The target was a DUF2784 domain-containing protein.

Target sequence: MTLLRRNMATLVYVLHVAVLAYGALGWMMPMPGPAIHLVFLLAVRYHWHVTGGCVLTEWEKQYLGMPPESDRHFTRDLLRRMGFRHIDDEGAYKVLTAGLGAFAAMDTVFIAGALFGAFN

Starting minibinder sequence: PPEYSEYDFNDAYYDLAYGGDPYDPDAEADLDEFQAAFIPYVRARARGEDTSAYSRRLVAVYERYRRRQ

Backbone model:
């Protein structure tokens, strides 16, 4: 495996971690951050719904030289590495779905508060 | 020999590819040999074919790498 391919795979991996971190934490930014973050969450859900997977995972596999048939699930594997050693694809999907719903709800609360200017 | 799942071989692949020193020719040889056995392992598993020979090779290569670390 060439050094270039390893470096590209590492970059994709880091980007994928950063995408998950932003997805989990972006609702905490001051306005207009929650509005941007909500659009991001909806785009991610749409991408997942339309493609059935994640383009970043497929890019990582290509750079690593892994065959397309390999059982790579980025969130599952990351959660297992973090200590959730028995989580399967269904468990990782539930975590992603619950997290997306919770963080989108937080975005909506902050956007609504800002739009109505309810304090005085 | 330990019972390695496909998840365990995926982790071994990541350890070799991300954790290995790319300037160490022994580590690069281990990664290349692991990759060469990993591809047919995944394809045989996808077809429901026997994977035991590939599994033994993957374990042998990865354990050799780990002994050197």
């Amino acid at each position: 495996m060439t050094l270039l391919r390893r470096n590209m795979a590492t970059l994709v991996y880091v980007l994928h971690v950063a995408v998950l971190a932003y997805g989990a934490l972006g609702w905490m930014m001051p306005m207009p951050g929650p509005a941007i973050h909500l659009v991001f969450l909806l785009a991610v859900r749409y991408h997942w719904h339309v493609t059935g997977g994640c383009v970043l995972t497929e890019w990582e596999k290509q750079y690593l030289g892994m065959p397309p048939e390999s059982d790579r699930h980025f969130t599952r594997d990351l959660l297992r590495r973090m200590g959730f050693r028995h989580i399967d694809d269904e468990g990782a999907y539930k975590v992603l779905t619950a997290g997306l719903g919770a963080f989108a709800a937080m975005d909506t609360v902050f956007i609504a508060g800002a739009l109505f200017g309810a304090f005085n | 020999p330990p019972e390695y799942s496909e998840y365990d071989f995926n982790d071994a692949y990541y350890d070799l590819a991300y954790g290995g020193d790319p300037y160490d020719p022994d580590a690069e040889a281990d990664l290349d040999e692991f990759q060469a056995a990993f591809i047919p392992y995944v394809r045989a598993r996808a077809r429901g074919e026997d994977t035991s020979a590939y599994s033994r090779r993957l374990v042998a290569v990865y354990e050799r790498y780990r002994r050197r670390q």

All structures and binding effects described here came from computation, not measurement.

## Variant 1: N10Y

The N10Y variant was predicted to engage the target more strongly than the starting design did. Asn10, in the binder's first helix, had hydrogen-bonded to the backbone of target Asp71. Tyrosine kept that bond and also packed against target Met66, Ser70, Asp71 and Arg72, suggesting that its ring usefully covered this loop. The variant became the baseline, the design on which further mutations were made.

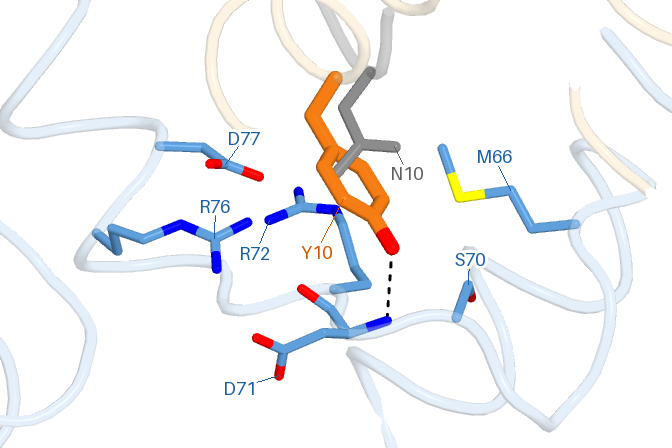
N10Y, with the old side chain gray, the new one orange, and target Met66, Ser70, Asp71, Arg72, Arg76 and Asp77 blue. Only one of the repeated predictions is pictured each time, with dashes for its possible hydrogen bonds; the text follows the consensus of the predictions, so the two can differ.

## Variant 2: R43H

With R43H, predicted affinity stayed about level with the baseline. Arg43, in the binder's second helix, had formed a salt bridge with target Glu69, whereas histidine only grazed Pro67 and Glu69. The bridge appeared dispensable here, but with nothing gained, Arg43 stayed.

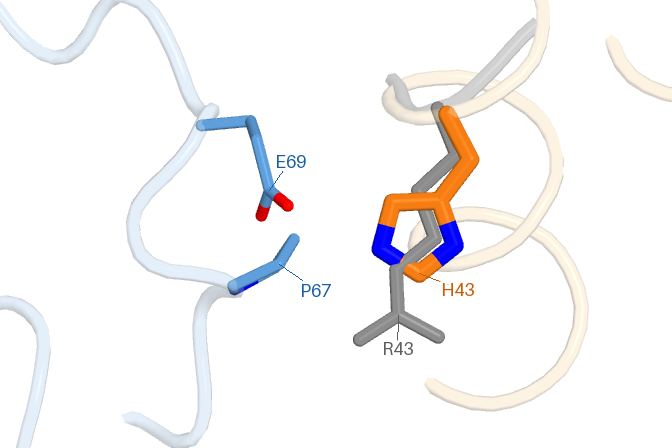
R43H beside target Pro67 and Glu69.

## Variant 3: G19F

G19F seemed not to matter for modelled binding. Neither glycine nor phenylalanine at this first-helix position held a lasting contact with the target, so the ring probably had nothing to grip. The baseline was unchanged.

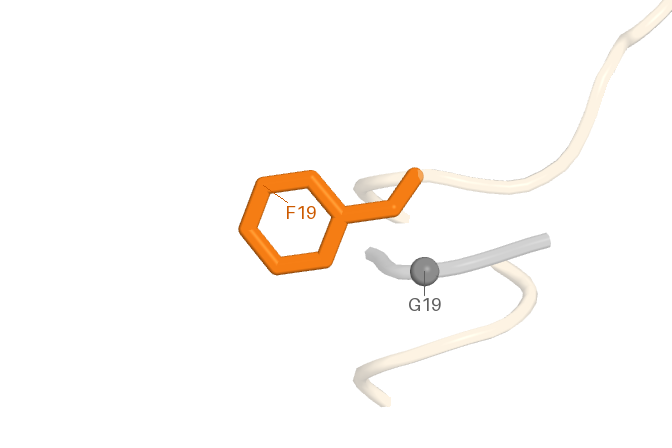
G19F, with no target residue near enough to draw.

## Variant 4: G19F+P22L+A46R

The G19F+P22L+A46R variant was predicted to bind more strongly than the baseline. In the binder's loop, Leu22 kept proline's packing against target Leu3 and Arg6 and also reached Met1. In the second helix, Ala46 had only brushed target Glu69; arginine hydrogen-bonded to that residue's backbone and formed a salt bridge with Asp71. Binder Phe19 lightly touched target Arg6.

Either wider hydrophobic packing or charge pairing could have helped, but no single mutation could be credited. All three were carried forward.

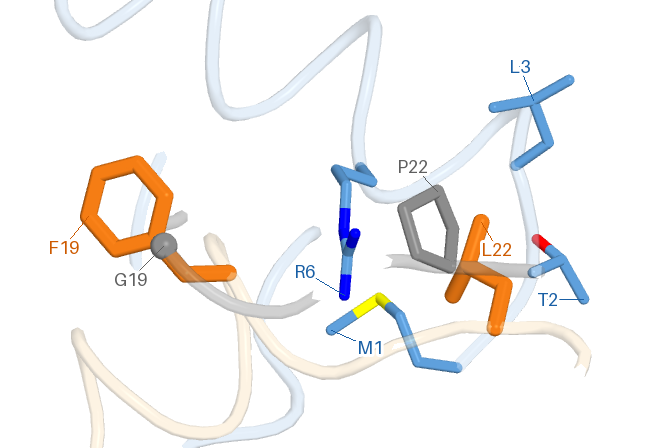
P22L and G19F with target Met1, Thr2, Leu3 and Arg6.

## Variant 5: R43T

With R43T, computed affinity fell below the baseline. Threonine lost the salt bridge to target Glu69 and scarcely reached it or Pro67. Histidine had tolerated the same loss on an earlier baseline, so these contacts alone did not explain the decline. Arg43 was kept.

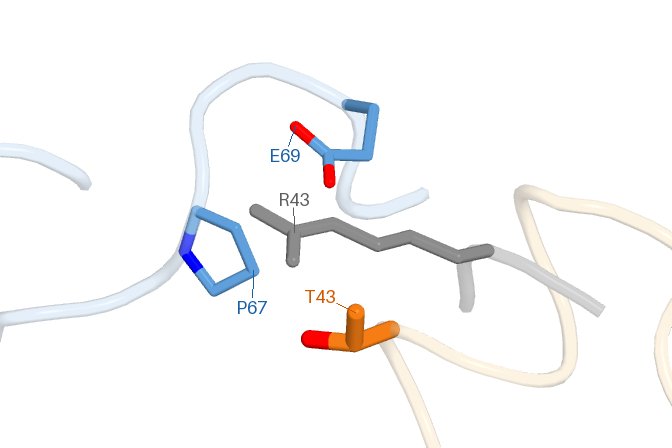
R43T beside target Pro67 and Glu69.

## Variant 6: R43Q

R43Q appeared to make little difference to predicted binding. Glutamine replaced the salt bridge with a hydrogen bond and packing against target Glu69. A neutral polar side chain could apparently serve here, though it was not adopted.

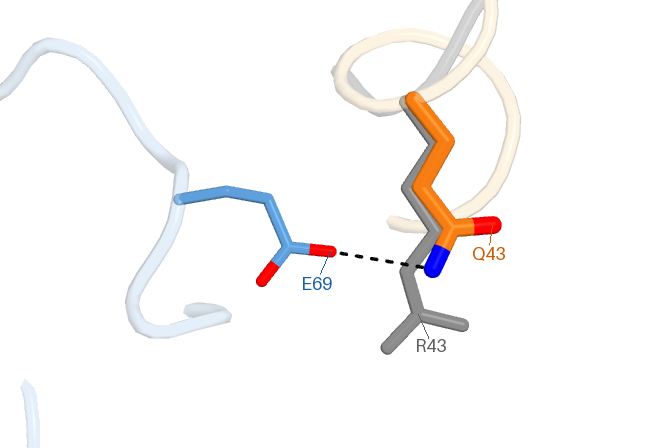
R43Q beside target Glu69.

## Variant 7: F19W

The F19W variant was expected to engage the target about as strongly as the baseline did. Tryptophan, like phenylalanine, only skimmed target Arg6, so the larger ring seemed to find little extra surface. Phe19 remained.

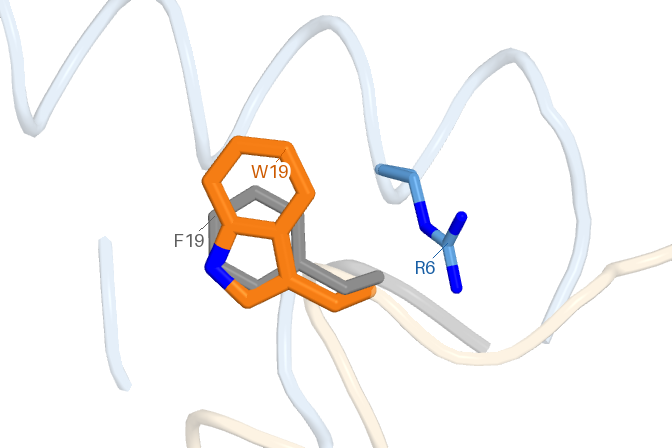
F19W near target Arg6.

## Variant 8: L31F

With L31F, predicted affinity improved over the baseline. Both side chains packed against target Met1 from the binder's second helix, but an aromatic face may have suited the flexible, sulfur-containing methionine better. Nearby, binder Gln35 switched its hydrogen bond from the backbone of target Leu64 to that of Gly65. L31F joined the baseline.

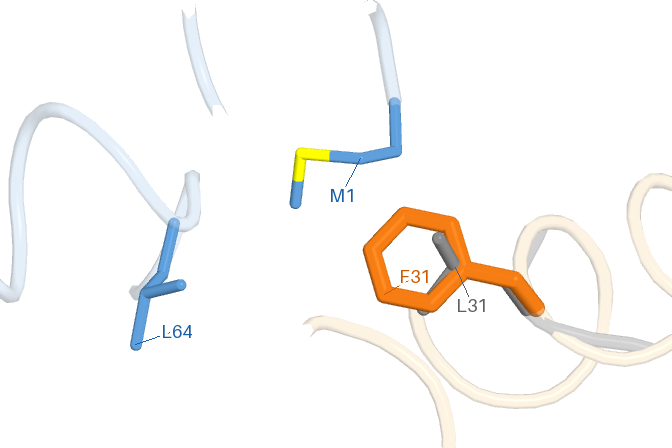
L31F with target Met1 and Leu64.

## Variant 9: L22G

L22G seemed to hurt modelled binding. Leucine had rested against target Met1, Leu3 and Arg6, while glycine kept only a glancing contact with Arg6. Lost packing, perhaps compounded by a floppier binder loop, was the likely cost. Leu22 stayed.

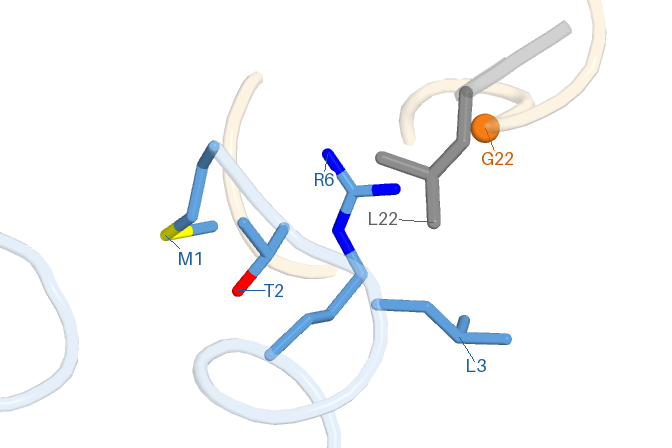
L22G with target Met1, Thr2, Leu3 and Arg6.

## Variant 10: Y18Q

The Y18Q variant was predicted to bind far less strongly than the baseline. From the first helix, Tyr18 had packed against target Ala9, Thr10 and Leu64 and hydrogen-bonded to Glu60 and the Ala9 backbone. Glutamine preserved only the bond from its own backbone to target Arg6. Polarity alone apparently could not replace a ring that both filled space and positioned a hydroxyl. Tyr18 was retained.

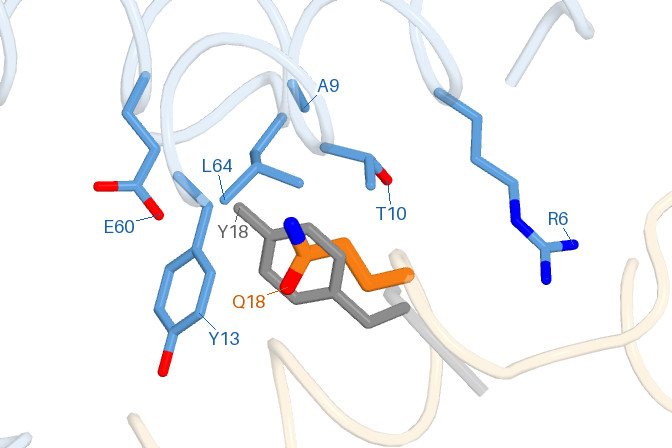
Y18Q with target Arg6, Ala9, Thr10, Tyr13, Glu60 and Leu64.

## Variant 11: R43W

With R43W, computed affinity diminished relative to the baseline. Tryptophan gave up the bridge to target Glu69, instead packing against Met66 and Pro67 and hydrogen-bonding to the Gly65 backbone. Meanwhile, binder Asp8 and Asp11 lost salt bridges to target Arg85. The bulky ring may have won local contacts by disturbing the wider fit, and the mutation was dropped.

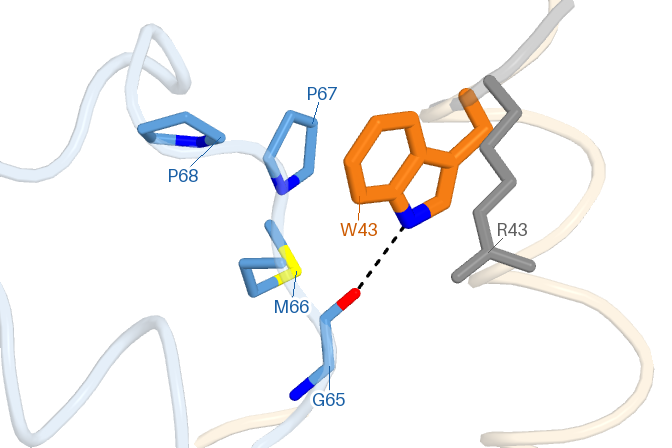
R43W, with the old binder overlaid on the new pose, beside target Gly65, Met66, Pro67 and Pro68.

## Variant 12: D11W

D11W seemed neutral for predicted binding. In the first helix, Asp11 had formed salt bridges with target Arg80 and Arg85 but sat near the like-charged Asp77. Tryptophan instead lay against target Arg81. New packing and relief from repulsion may have offset the lost bridges. Asp11 stayed.

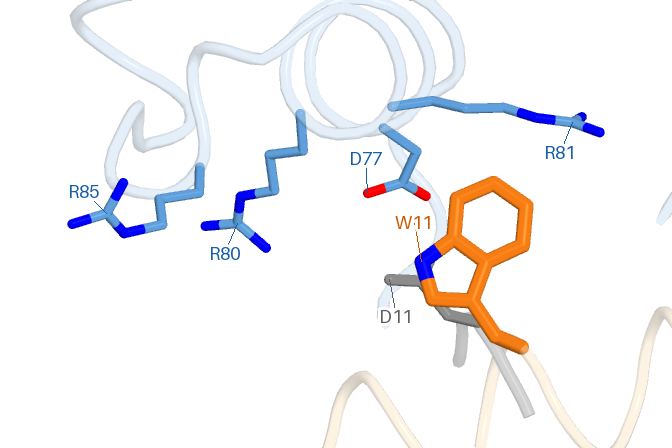
D11W with target Asp77, Arg80, Arg81 and Arg85.

## Variant 13: Y13I+G20Y+E28I

The Y13I+G20Y+E28I variant engaged the target less strongly than the baseline did in the predictions. Binder Tyr13, in the first helix, had hydrogen-bonded to the backbones of target Leu64 and Gly65 and packed against Leu64 and Met66; isoleucine kept only the Met66 contact. In the loop, Tyr20 exchanged glycine's backbone hydrogen bond to target Arg6 for packing. Second-helix position 28 remained peripheral, brushing target Leu3 instead of Met1.

The lost hydrogen bonds offered a plausible explanation, but the mutations' effects could not be separated. None was kept.

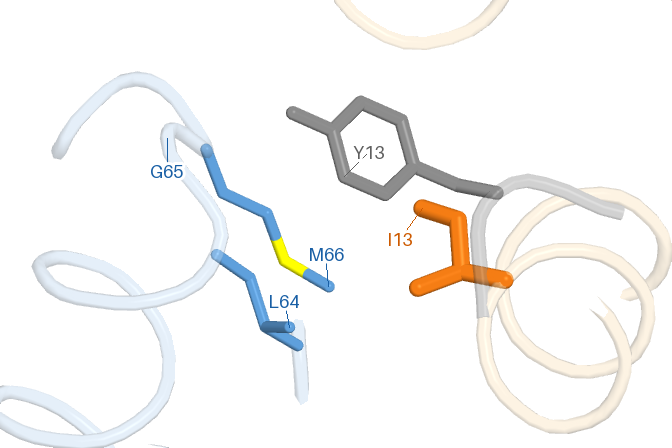
Y13I with target Leu64, Gly65 and Met66.

## Variant 14: L16P

L16P appeared to hurt predicted binding severely. Leu16 had hardly contacted target Arg6, yet the variant could not be placed reliably on the target. Proline lacks a backbone amide hydrogen and probably disrupted the first helix, which carried much of the interface. The mutation was discarded.

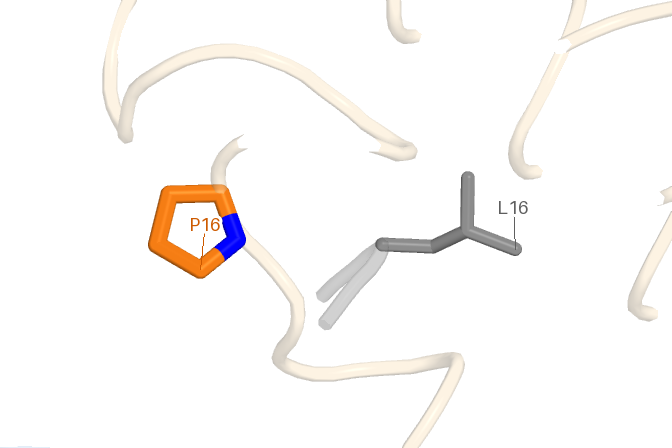
L16P overlaid on the earlier design's pose, with no target residue near enough to draw.

## Variant 15: Y23M

With Y23M, modelled affinity was essentially retained. Tyr23, in the binder's loop, had only grazed target Leu3, and methionine made no consistent contact, so there was probably little to lose. The baseline stood.

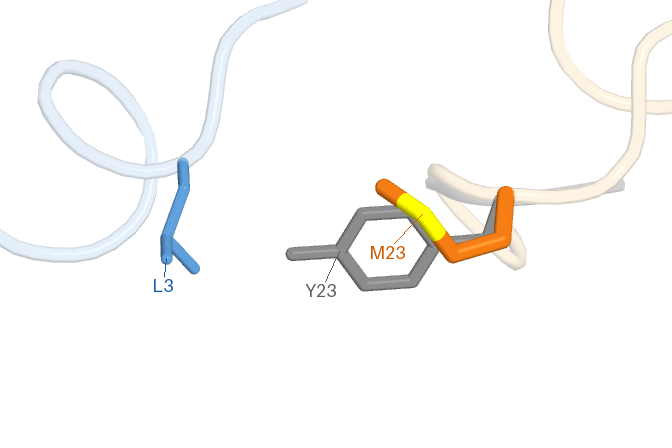
Y23M near target Leu3.

## Variant 16: Y14L

The Y14L variant was predicted to engage the target more strongly than the baseline did. Tyr14, in the first helix, had packed against target Leu64, Met66, Arg72 and Asp77 and hydrogen-bonded to Arg72 and Asp77. Leucine kept only the packing against Arg72, so its own contacts did not explain the gain.

Elsewhere, binder Tyr10 gained packing against target Arg72, and binder Tyr18 against target Tyr13. The smaller side chain may have let these neighbours settle better. Y14L was kept.

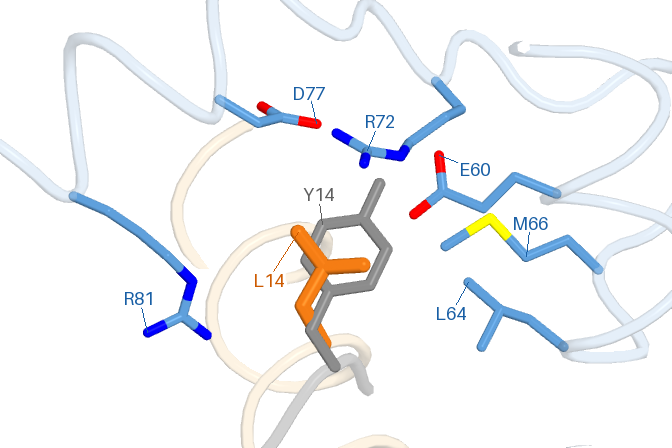
Y14L with target Glu60, Leu64, Met66, Arg72, Asp77 and Arg81.

## The resulting design

The best design carried N10Y+Y14L+G19F+P22L+L31F+A46R. It was predicted to bind far better than the start, with a confidently modelled interface.

Final sequence: PPEYSEYDFYDAYLDLAYFGDLYDPDAEADFDEFQAAFIPYVRARRRGEDTSAYSRRLVAVYERYRRRQ

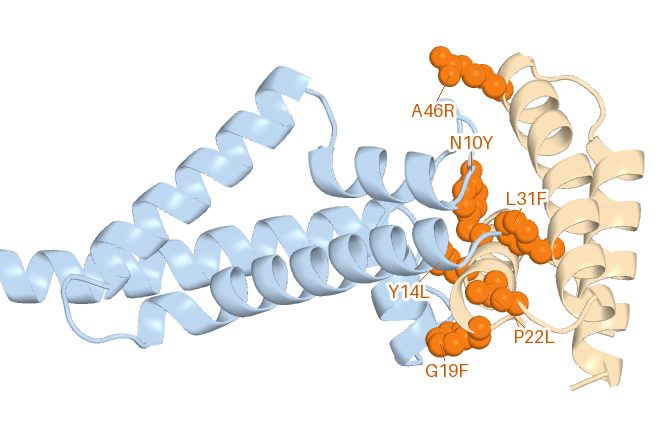
The final complex, with the target pale blue, the binder pale orange, and side chains changed from the start shown as orange spheres.

## What this target wants

The predictions favored an intact first helix presenting tyrosines that both packed and hydrogen-bonded: Tyr10 against the target loop around Asp71, Tyr18 among target Ala9, Thr10, Glu60 and Leu64, and probably Tyr13 along target Leu64 to Met66. Between them, binder position 14 fared better with leucine than tyrosine.

Against the target's N-terminus, the predictions favored hydrophobic side chains, with leucine at binder position 22 and phenylalanine at 31. Binder Phe38, Ile39 and Val42 covered target Pro67, though they were never varied. Near target Glu69, binder position 43 accepted arginine, glutamine or histidine. Binder Arg46 was never tested alone and ultimately only packed against Glu69.

Substitutions at peripheral binder positions 19 and 23 offered little on their own. The changes to avoid, on these predictions, were threonine or tryptophan at 43, glycine at 22 and, above all, loss of the tyrosine at 18 or a proline at 16 within the first helix.